Mutating an antibody Fv against a cupin domain-containing protein

The target was a cupin domain-containing protein from Corynebacterium sphenisci.

Target sequence: MDPDAAGDPGPPAPPHPRTRPAPEATMGHDPVDHAFLDPLAAAPPARAGDHPAALRLGTFDGAAVVVMRFAAGQRLDTHRAPHAITVQALDGAIGFRVGDESGLLEPGRLVYVRAGVPHSVRAEQPAVMLLTLHTGDEAGFRHSAPHRA

Starting heavy chain (HC) and light chain (LC), each numbered sequentially: VH: DVQLQESGPSLVKPSQTLSLTCSVTGDSFDNDAWSWIRKFPGNRLEYMGYVDDEGTTYYNPSLKSRISITRDTSKNQYYLDLNSVTTEDTATYYCANFNLDYWGQGTLVTVSA VL: DIVLTQSPATLSVTPGNSVSLSCRASQSVSKFLHWYQQKSHESPRLLIKFATERASGIPSRFSGSGSGTDFTLSINSVETEDFGMYFCQQSQDDPLTFGGGTKLEIK

The predicted pose of the binder on its target:
């Protein structure tokens, strides 16, 4: 298995379900054609330890949306996702590394990462990150997807 | 922190279906796929497959016609069904997250007449 | 399937000494090689990911090296809690595969 795990994603002080039915509570087949989200307002409180607090805001047709709050020094160690992702900073700055490349994400900037490509995240100072998983990509991520290192 | 726990019967008869449940609690950022792995007597580990929260699956080709991995996201439970078992399916079964950094405690399933 | 061959099968060591465990892949896995520890009656514990990166909470006496086909897990100054099984695992190609393990035991 690819231990491209987010390090210890550790729960925020209150646990939250990995998956919840909001917006699937509005229907798994999406009976509404839109949702307005406020990820910065919804971001969970920071947790103790090395890893950010995370909250899934919704699972939609073809996408899942997650917000994370980093306390200073928190990180997600090198890991891979089963779907392509886009990552944006909503507040503060997020250090982002893909293979040998790294960059600083500040509000107004984002990064795209293909499914299966290893990446890591570090916040030197408090920050809020929005993660969108593009779950409508090709069926079944394969661990053999090429990495770009 | 994420906690995973396997549950199900410890004894299954040959030709029956082995059915196990993985219950997930705690906070797991952005990794919405859950894996099954088994360890045979003699310390051989085999990756069996995963399911994500949309129901997309991957199955090890060695098991392809016999395995089914499903989920109930409202309960944070993920299920392994292995059909037509033989004594060669006796193993300790683990669930784990997609990146295999969080594992359940494992459950021994013995296939015996 | 990529075969991972671990050697030696058993390694006897006196606590305080250092050891190296070998994992060889049948074809290149680049840096997509990971190391686990499994003690009796416990689940596997991730030690090293991507050949060289220590997992969260892993003591610095554990280190990994290598790329391609030849990989090494090193344990400096082995402690009594380090005895048990060690497995390598590759994630370059599906299906994911594990090595046959090295048993680290007290000499």
């Amino acid at each position: 298995m690819d231990p491209d795990a987010a390090g210890d994603p550790g729960p925020p002080a209150p646990p939250h379900p990995r998956t919840r039915p909001a917006p699937e509570a509005t229907m798994g087949h999406d009976p509404v054609d839109h949702a307005f989200l406020d990820p910065l307002a919804a971001a969970p409180p920071a947790r103790a330890g090395d890893h950010p607090a995370a909250l899934r805001l919704g699972t939609f047709d073809g996408a899942a949306v997650v917000v994370m709050r980093f306390a200073a020094g928190q990180r997600l160690d090198t890991h891979r996702a089963p779907h392509a992702i886009t990552v944006q900073a909503l507040d503060g700055a997020i250090g982002f590394r893909v293979g040998d490349e790294s960059g600083l994400l500040e509000p107004g900037r984002l990064v795209y990462v293909r499914a299966g490509v290893p990446h890591s995240v570090r916040a030197e100072q408090p920050a809020v990150m929005l993660l969108t998983l593009h779950t409508g990509d090709e069926a079944g991520f394969r661990h053999s997807a090429p990495h770009r290192a | 922190d994420v906690q995973l726990q396997e549950s199900g019967p410890s004894l299954v008869k040959p030709s029956q279906t082995l059915s196990l449940t993985c219950s997930v609690t705690g906070d797991s950022f952005d990794n919405d796929a859950w894996s099954w792995i088994r360890k045979f007597p003699g310390n051989r580990l085999e990756y069996m497959g995963y399911v994500d929260d949309e129901g997309t699956t991957y199955y090890n080709p060695s098991l392809k016609s016999r395995i089914s991995i499903t989920r109930d996201t409202s309960k944070n439970q993920y299920y392994l069904d292995l059909n037509s078992v033989t004594t060669e399916d006796t193993a300790t079964y683990y669930c784990a997250n997609f990146n295999l950094d969080y594992w359940g405690q494992g459950t021994l399933v013995t296939v015996s007449a | 399937d990529i075969v991972l061959t671990q050697s030696p099968a058993t390694l006897s060591v006196t606590p305080g000494n250092s050891v190296s465990l070998s994992c060889r892949a049948s074809q290149s896995v680049s840096k997509f090689l990971h190391w686990y520890q499994q003690k009796s009656h416990e689940s596997p514990r991730l030690l090293i990911k991507f050949a060289t990166e220590r997992a969260s909470g892993i003591p610095s006496r554990f280190s990994g090296s290598g790329s391609g086909t030849d990989f090494t897990l090193s344990i400096n100054s082995v402690e009594t809690e380090d005895f048990g099984m060690y497995f390598c695992q590759q994630s370059q190609d599906d299906p994911l595969t594990f090595g046959g393990g090295t048993k680290l035991e007290i000499k």

Nothing was measured experimentally; all structures and binding effects were computed predictions.

1. The first design combined HC D53E, HC N99Y and LC F32L. HC Asp53 had grazed target Arg56, HC Asn99 had hydrogen-bonded to the backbone of target Ala5 and Arg80, and LC Phe32 had rested against target Arg80 and Pro118. The design ranked far worse than the start, which remained the working design. No reliable pose emerged, though tyrosine may have been unable to replace the compact amide's backbone bonds.

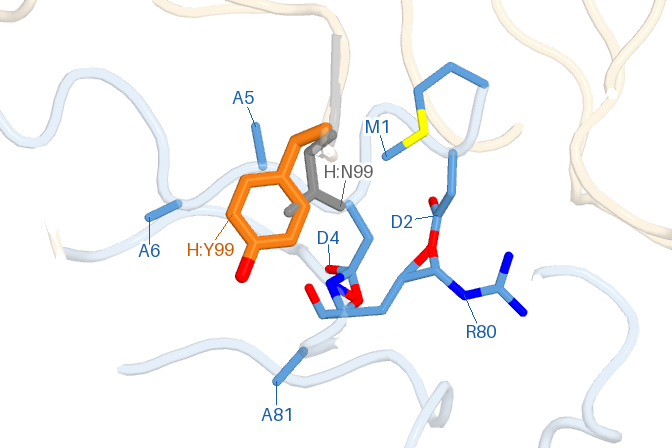
HC N99Y laid onto the earlier pose near target Ala5 and Arg80, with the old side chain gray, the new one orange and target residues blue. The close-ups each come from a single predicted structure, whose polar contacts are dashed; the text goes by what most predictions agree on, which may be fewer bonds.

2. HC F98M, HC N99T and LC S91T came next. HC Phe98 had packed against target Pro82, Phe141 and His143, while HC Asn99 and the backbone of LC Ser91 had bonded to target Arg80. The calculation strongly disfavored the combination. It could not place the antibody confidently, so the cost of losing the ring could not be separated from that of adding branched threonines.

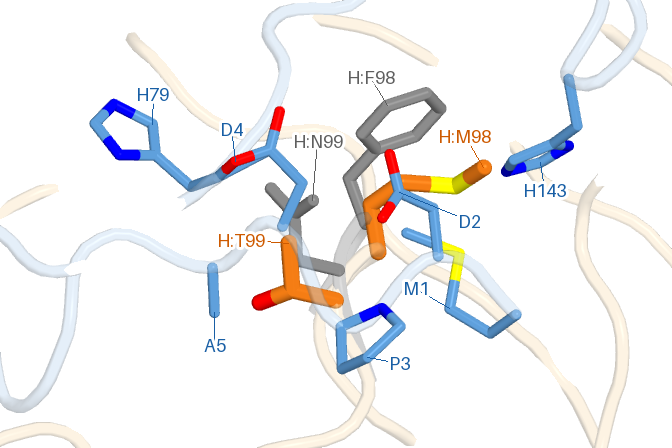
HC F98M and N99T laid onto the earlier pose near target Ala5, His79 and His143.

3. This design carried HC F29W, LC K49V and LC S56H. HC Phe29 had contacted target Met68, Leu76 and His79, LC Lys49 had bonded to the target Thr78 backbone, and LC Ser56 had brushed target Asp50 and Asp77. It underperformed in silico. In a shifted pose, tryptophan kept the same partners and histidine bonded to target Asp50, but LC Val49 and LC Glu53 made no bond to the Thr78 backbone. Valine's side chain cannot donate a hydrogen bond, which plausibly contributed.

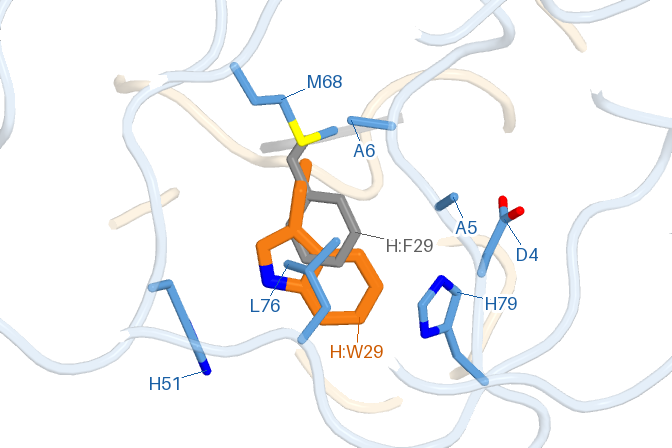
HC F29W beside target Met68, Leu76 and His79.

4. HC S28T was joined by LC K49D and L96M. HC Ser28 had lacked a steady partner, LC Lys49 had held the target Thr78 backbone, and LC Leu96 had touched target Met1 and His143. The design came out far behind in the prediction. No dependable pose resulted, but aspartate would be a poor substitute for lysine as a donor and might repel target Asp77.

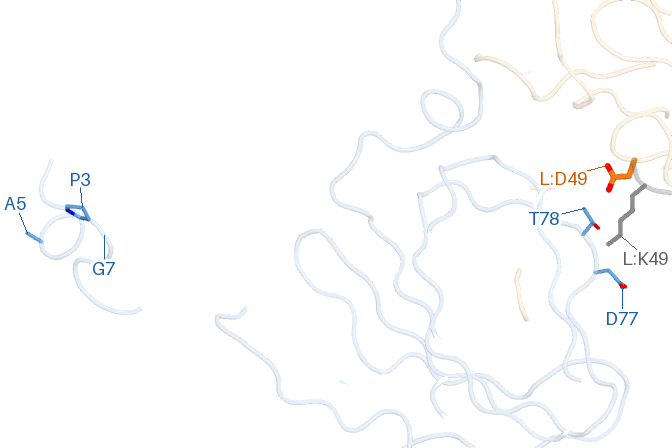
LC K49D near target Asp77 and Thr78.

5. The mutations were HC D27N, F98L and Y102L. HC Asp27 had lain against target Pro12, HC Tyr102 against target Pro9, and HC Phe98 against target Pro82, Phe141 and His143. This set ranked far below the working design. Its placement was uncertain; leucine, although hydrophobic, perhaps lacked the flat packing surface of the rings it replaced.

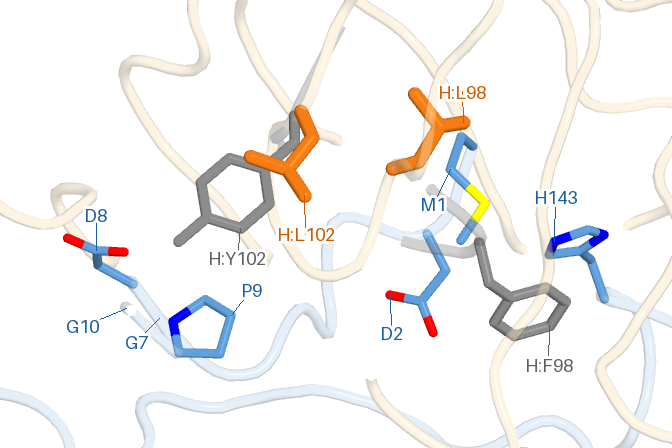
HC F98L and Y102L laid onto the earlier pose near target Pro9 and His143.

6. HC D32Q, Y50F and F98Q were made together. HC Asp32 had formed a salt bridge with target Arg56, and HC Tyr50 had bonded to the target Phe141 backbone and, like HC Phe98, contacted target His143. The combination was predicted to be very harmful. It removed a charge, a hydroxyl and a ring at once, and without a trustworthy pose none could be singled out.

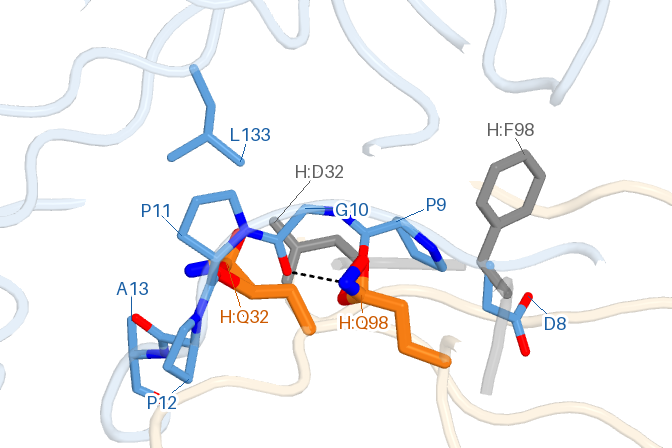
HC F98Q and D32Q with target Pro9, Pro12 and Leu133.

7. The next design introduced HC N31I, Y50H and T56S. HC Asn31 had made no lasting contact, HC Tyr50 had engaged target Phe141 and His143, and HC Thr56 had leaned on target Ala139. It outperformed the start in silico and became the working design. The pose shifted, with HC Ile31 against target Val66, Leu131 and Leu133. HC His50 kept the backbone bond and, with HC Ser56, packed against target Phe141, while HC Asp32 lost its salt bridge. Covering an aliphatic patch with isoleucine was a likely benefit, although it was not tested alone.

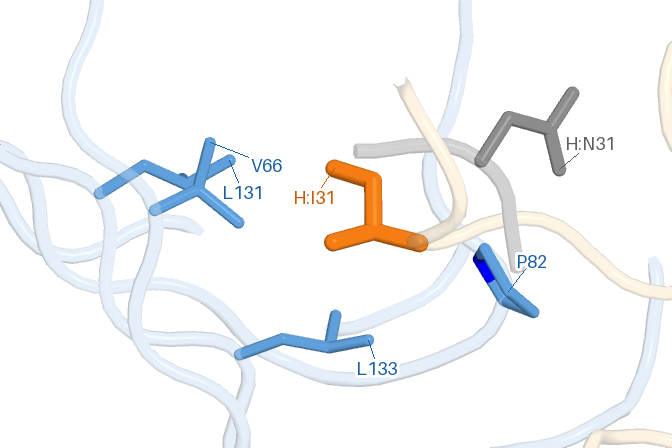
HC N31I beside target Val66, Leu131 and Leu133.

8. HC S28H and D53S accompanied the reversion HC H50Y. HC Ser28 had skimmed target Ala54, HC Asp53 had by now formed a salt bridge with target Arg56, and HC His50 had engaged target Phe141. The calculation favored this design, and all its mutations were carried forward. HC Tyr50 bonded to the backbone of target Phe141 and Arg142 and packed against Phe141 and His143, while HC His28 and Ser53 made only glancing contacts. HC Glu54 took over the salt bridge as the pose moved, so the tyrosine's longer reach may have been gained at little electrostatic cost.

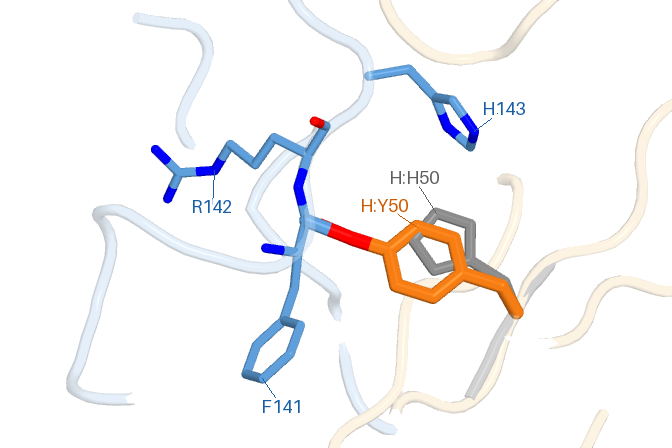
HC H50Y near target Phe141, Arg142 and His143, with the old binder laid onto the new pose.

9. This design combined HC E54G, HC S56D and LC Q92E. HC Glu54 had paired with target Arg56 and rested on target Thr135. HC Ser56 had only grazed target Phe141, as LC Gln92 had target Ser144 and Ala145. The design ranked worse. In the shifted pose none of the new residues made more than a faint contact, and the lost salt bridge offered the simplest explanation.

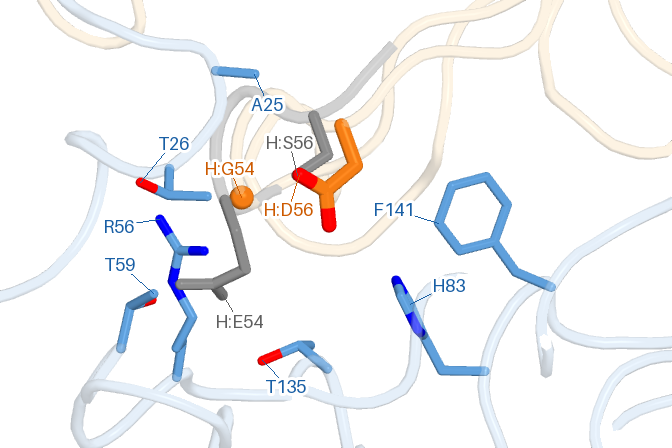
HC E54G and S56D near target Arg56, Thr135 and Phe141.

10. HC S56K, N99D and Y102R followed. HC Asn99 had bonded to the target Arg80 backbone, while HC Ser56 and Tyr102 had lightly touched target Phe141 and His51, respectively. In the prediction, the design came out behind. HC Lys56 reached the target Thr135 backbone, HC Arg102 found no steady partner, and HC Asp99 lay against target His79 without the Arg80 bond. Unlike an amide, a carboxylate cannot donate to a backbone carbonyl, which may have mattered here.

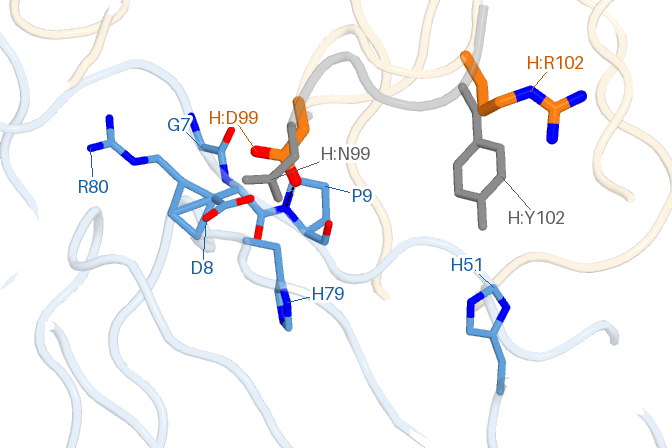
HC N99D and Y102R near target His51, His79 and Arg80.

11. HC A33G, S56I and Y102M replaced residues that had only brushed target Pro82, Phe141 and His51, respectively. Together they were predicted to be harmful. The isoleucine scarcely reached target Glu138, and the others had no stable contacts. The cost was possibly indirect, since a shift in pose removed the bond from HC Asp1 to target His51 and the packing of HC Asp30 and Tyr50 against target Arg56 and Phe141.

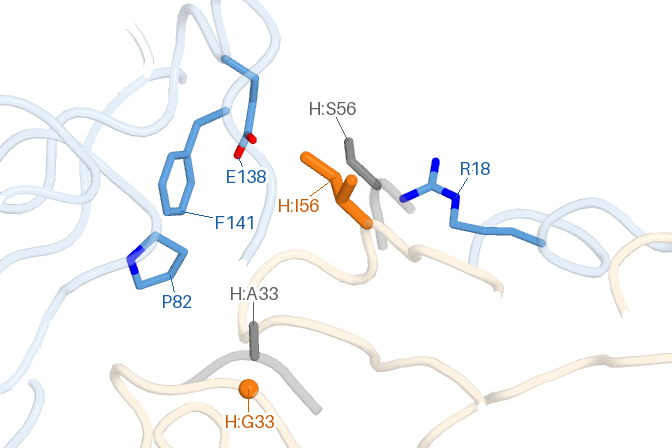
HC S56I and A33G near target Pro82, Glu138 and Phe141.

12. HC Y50E and E54D were combined with LC S91H. HC Tyr50 had engaged target Phe141 through His143, HC Glu54 had paired with target Arg56, and LC Ser91 had bonded to target Arg80 through both backbone and side chain. The design ranked about level and was not adopted. HC Glu50 formed a salt bridge with target Arg142 and LC His91 packed against target Phe141, but HC Asp54 approached the like charge of target Asp137. With HC Asp30 now bridging to target Arg56, gains and losses seemingly balanced.

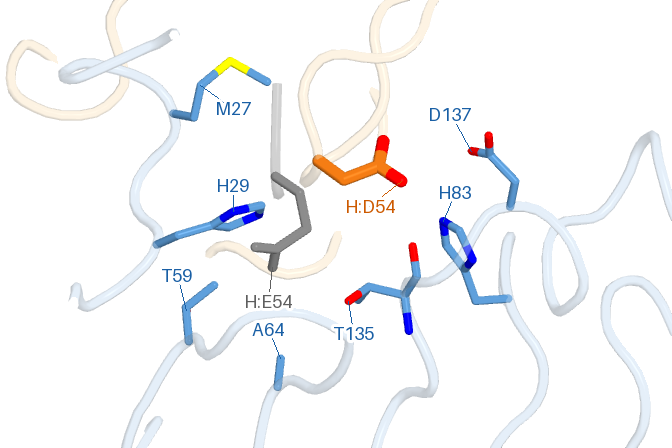
HC E54D near target His83, Thr135 and Asp137.

13. The next mutations were HC Y58F, HC F98Y and LC E53Q. HC Tyr58 had grazed target Phe141, HC Phe98 had contacted target Ala81, Pro82 and His143, and LC Glu53 had bonded to target Thr78. The set was predicted to be harmless but no advance, and the working design stayed. HC Phe58 had no steady partner, HC Tyr98 kept target Ala81 and Pro82 while losing His143, and LC Gln53 preserved the Thr78 bond. Retaining the ring and the hydrogen bond was apparently sufficient.

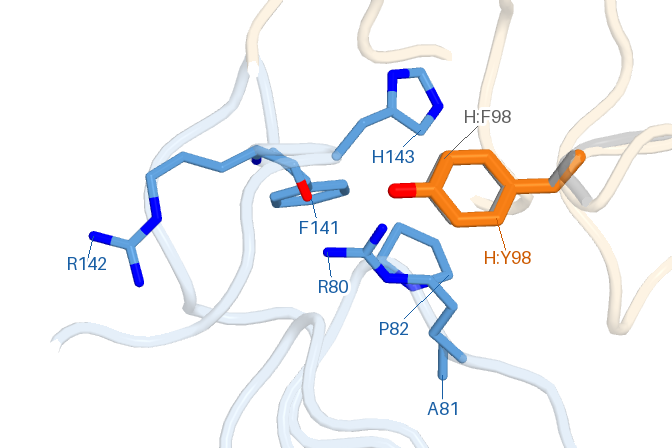
HC F98Y beside target Ala81, Pro82 and His143.

14. This design carried HC Y59F, HC F98M and LC L96F. HC Tyr59 had made no steady contact, HC Phe98 had covered target Ala81, Pro82 and His143, and LC Leu96 had also touched His143. It was disfavored by the calculation. HC Met98 and LC Phe96 both met target Phe141 instead of His143, and HC Tyr50 lost its hold on Phe141. LC Asp94 gained a salt bridge with target Arg142, but a flexible methionine may have supported this region less well than a ring.

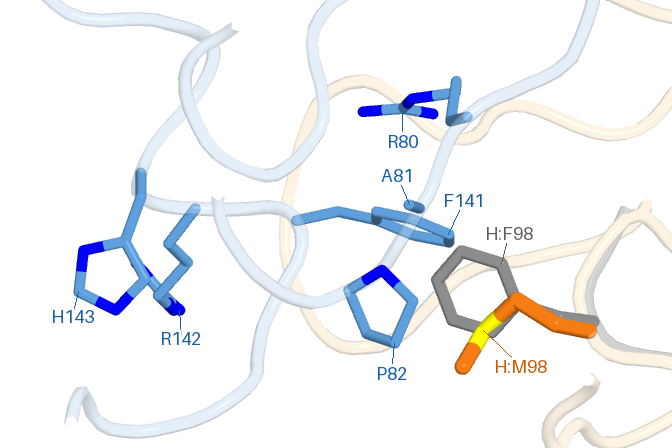
HC F98M beside target Pro82, Phe141 and His143.

15. HC T57A was made alongside LC R54S and S91W. Neither HC Thr57 nor LC Arg54 had steadily touched the target, whereas LC Ser91 had bonded to target Arg80. The result came out ahead in the prediction and became the working design. LC Trp91 kept the bond made through its backbone and packed against target Phe141, while HC Tyr50 moved from Phe141 to target Pro82. The other new residues still lacked contacts, making aromatic packing a plausible but unproven reason.

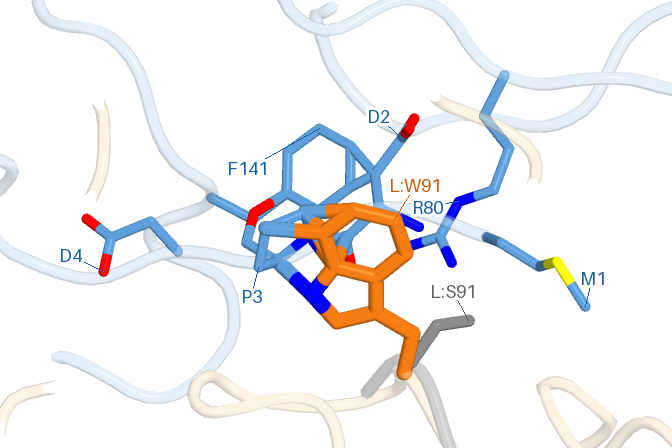
LC S91W beside target Arg80 and Phe141.

16. LC F32N and D93K accompanied the reversion LC W91S. LC Phe32 had rested against target Arg80 and Pro118, LC Asp93 had bonded to target Ser144, and LC Trp91 had engaged target Arg80 and Phe141. The calculation showed no clear preference, so the working design stood. In a different pose, LC Ser91 packed against target Arg80, LC Asn32 hardly reached target Pro118, and LC Lys93 had no stable partner. These sparser contacts did not explain the tie, which cautioned against treating the tryptophan as essential.

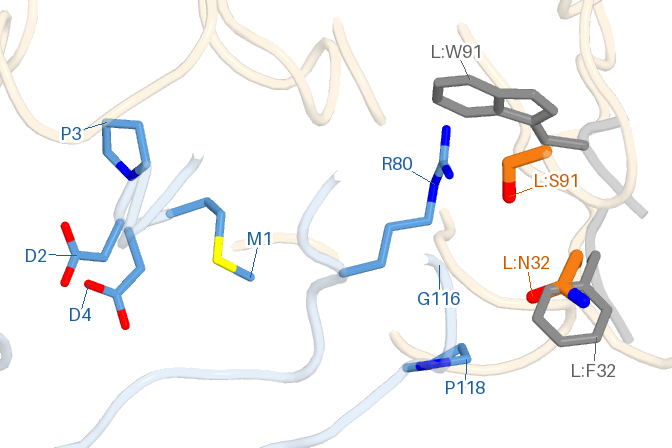
LC W91S and F32N near target Arg80 and Pro118.

17. HC Y50S and N99W were combined with LC D94A. HC Tyr50 had touched target Pro82, HC Asn99 had contacted target His79 and bonded to the Arg80 backbone, and LC Asp94 had lain against target Phe141. The design underperformed by a wide margin in silico. No reliable pose was found; a bulky indole in place of the amide was one possible cause.

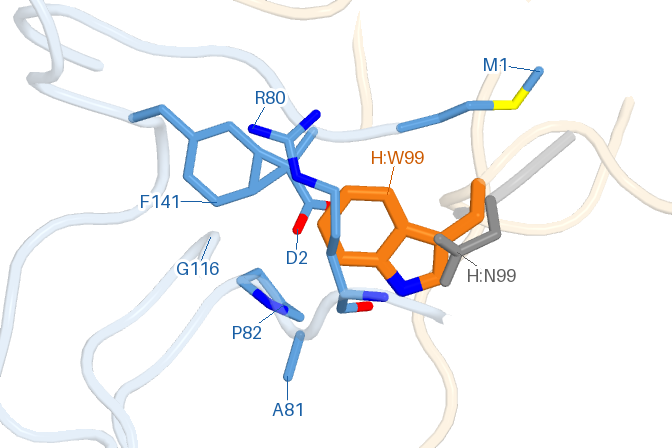
HC N99W laid onto the earlier pose near target Arg80, Ala81 and Pro82.

Design 15 was the best overall and ranked far better than the start, with a confidently predicted interface. It carried HC S28H, N31I, D53S, T56S and T57A, together with LC R54S and S91W.

Final sequence: VH: DVQLQESGPSLVKPSQTLSLTCSVTGDHFDIDAWSWIRKFPGNRLEYMGYVDSEGSAYYNPSLKSRISITRDTSKNQYYLDLNSVTTEDTATYYCANFNLDYWGQGTLVTVSA VL: DIVLTQSPATLSVTPGNSVSLSCRASQSVSKFLHWYQQKSHESPRLLIKFATESASGIPSRFSGSGSGTDFTLSINSVETEDFGMYFCQQWQDDPLTFGGGTKLEIK

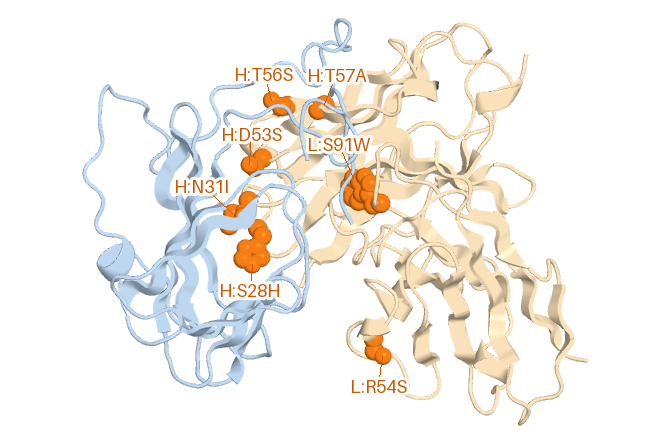
The final complex, with the target pale blue, the binder pale orange and side chains that differ from the start as orange spheres.

Because mutations always came in groups, the preferences of single positions remained inferences. The predictions most consistently favored an aromatic ring at HC 98, against target Ala81 and Pro82, and asparagine at HC 99, bonded to the target Arg80 backbone. They also favored lysine at LC 49 for the target Thr78 backbone, an aliphatic side chain at HC 31 for target Val66, and an acidic HC residue within reach of target Arg56, supplied in the end by Glu54. LC Phe32 and Phe50 covered target Arg80 and Pro118, and LC Trp91 met target Phe141, although LC 32, LC 91 and HC 50 each accepted alternatives in some combinations. The calculations argued against nonaromatic residues at HC 98, replacing the hydrogen-bond donors at HC 99 and LC 49, and leaving target Arg56 without an acidic partner.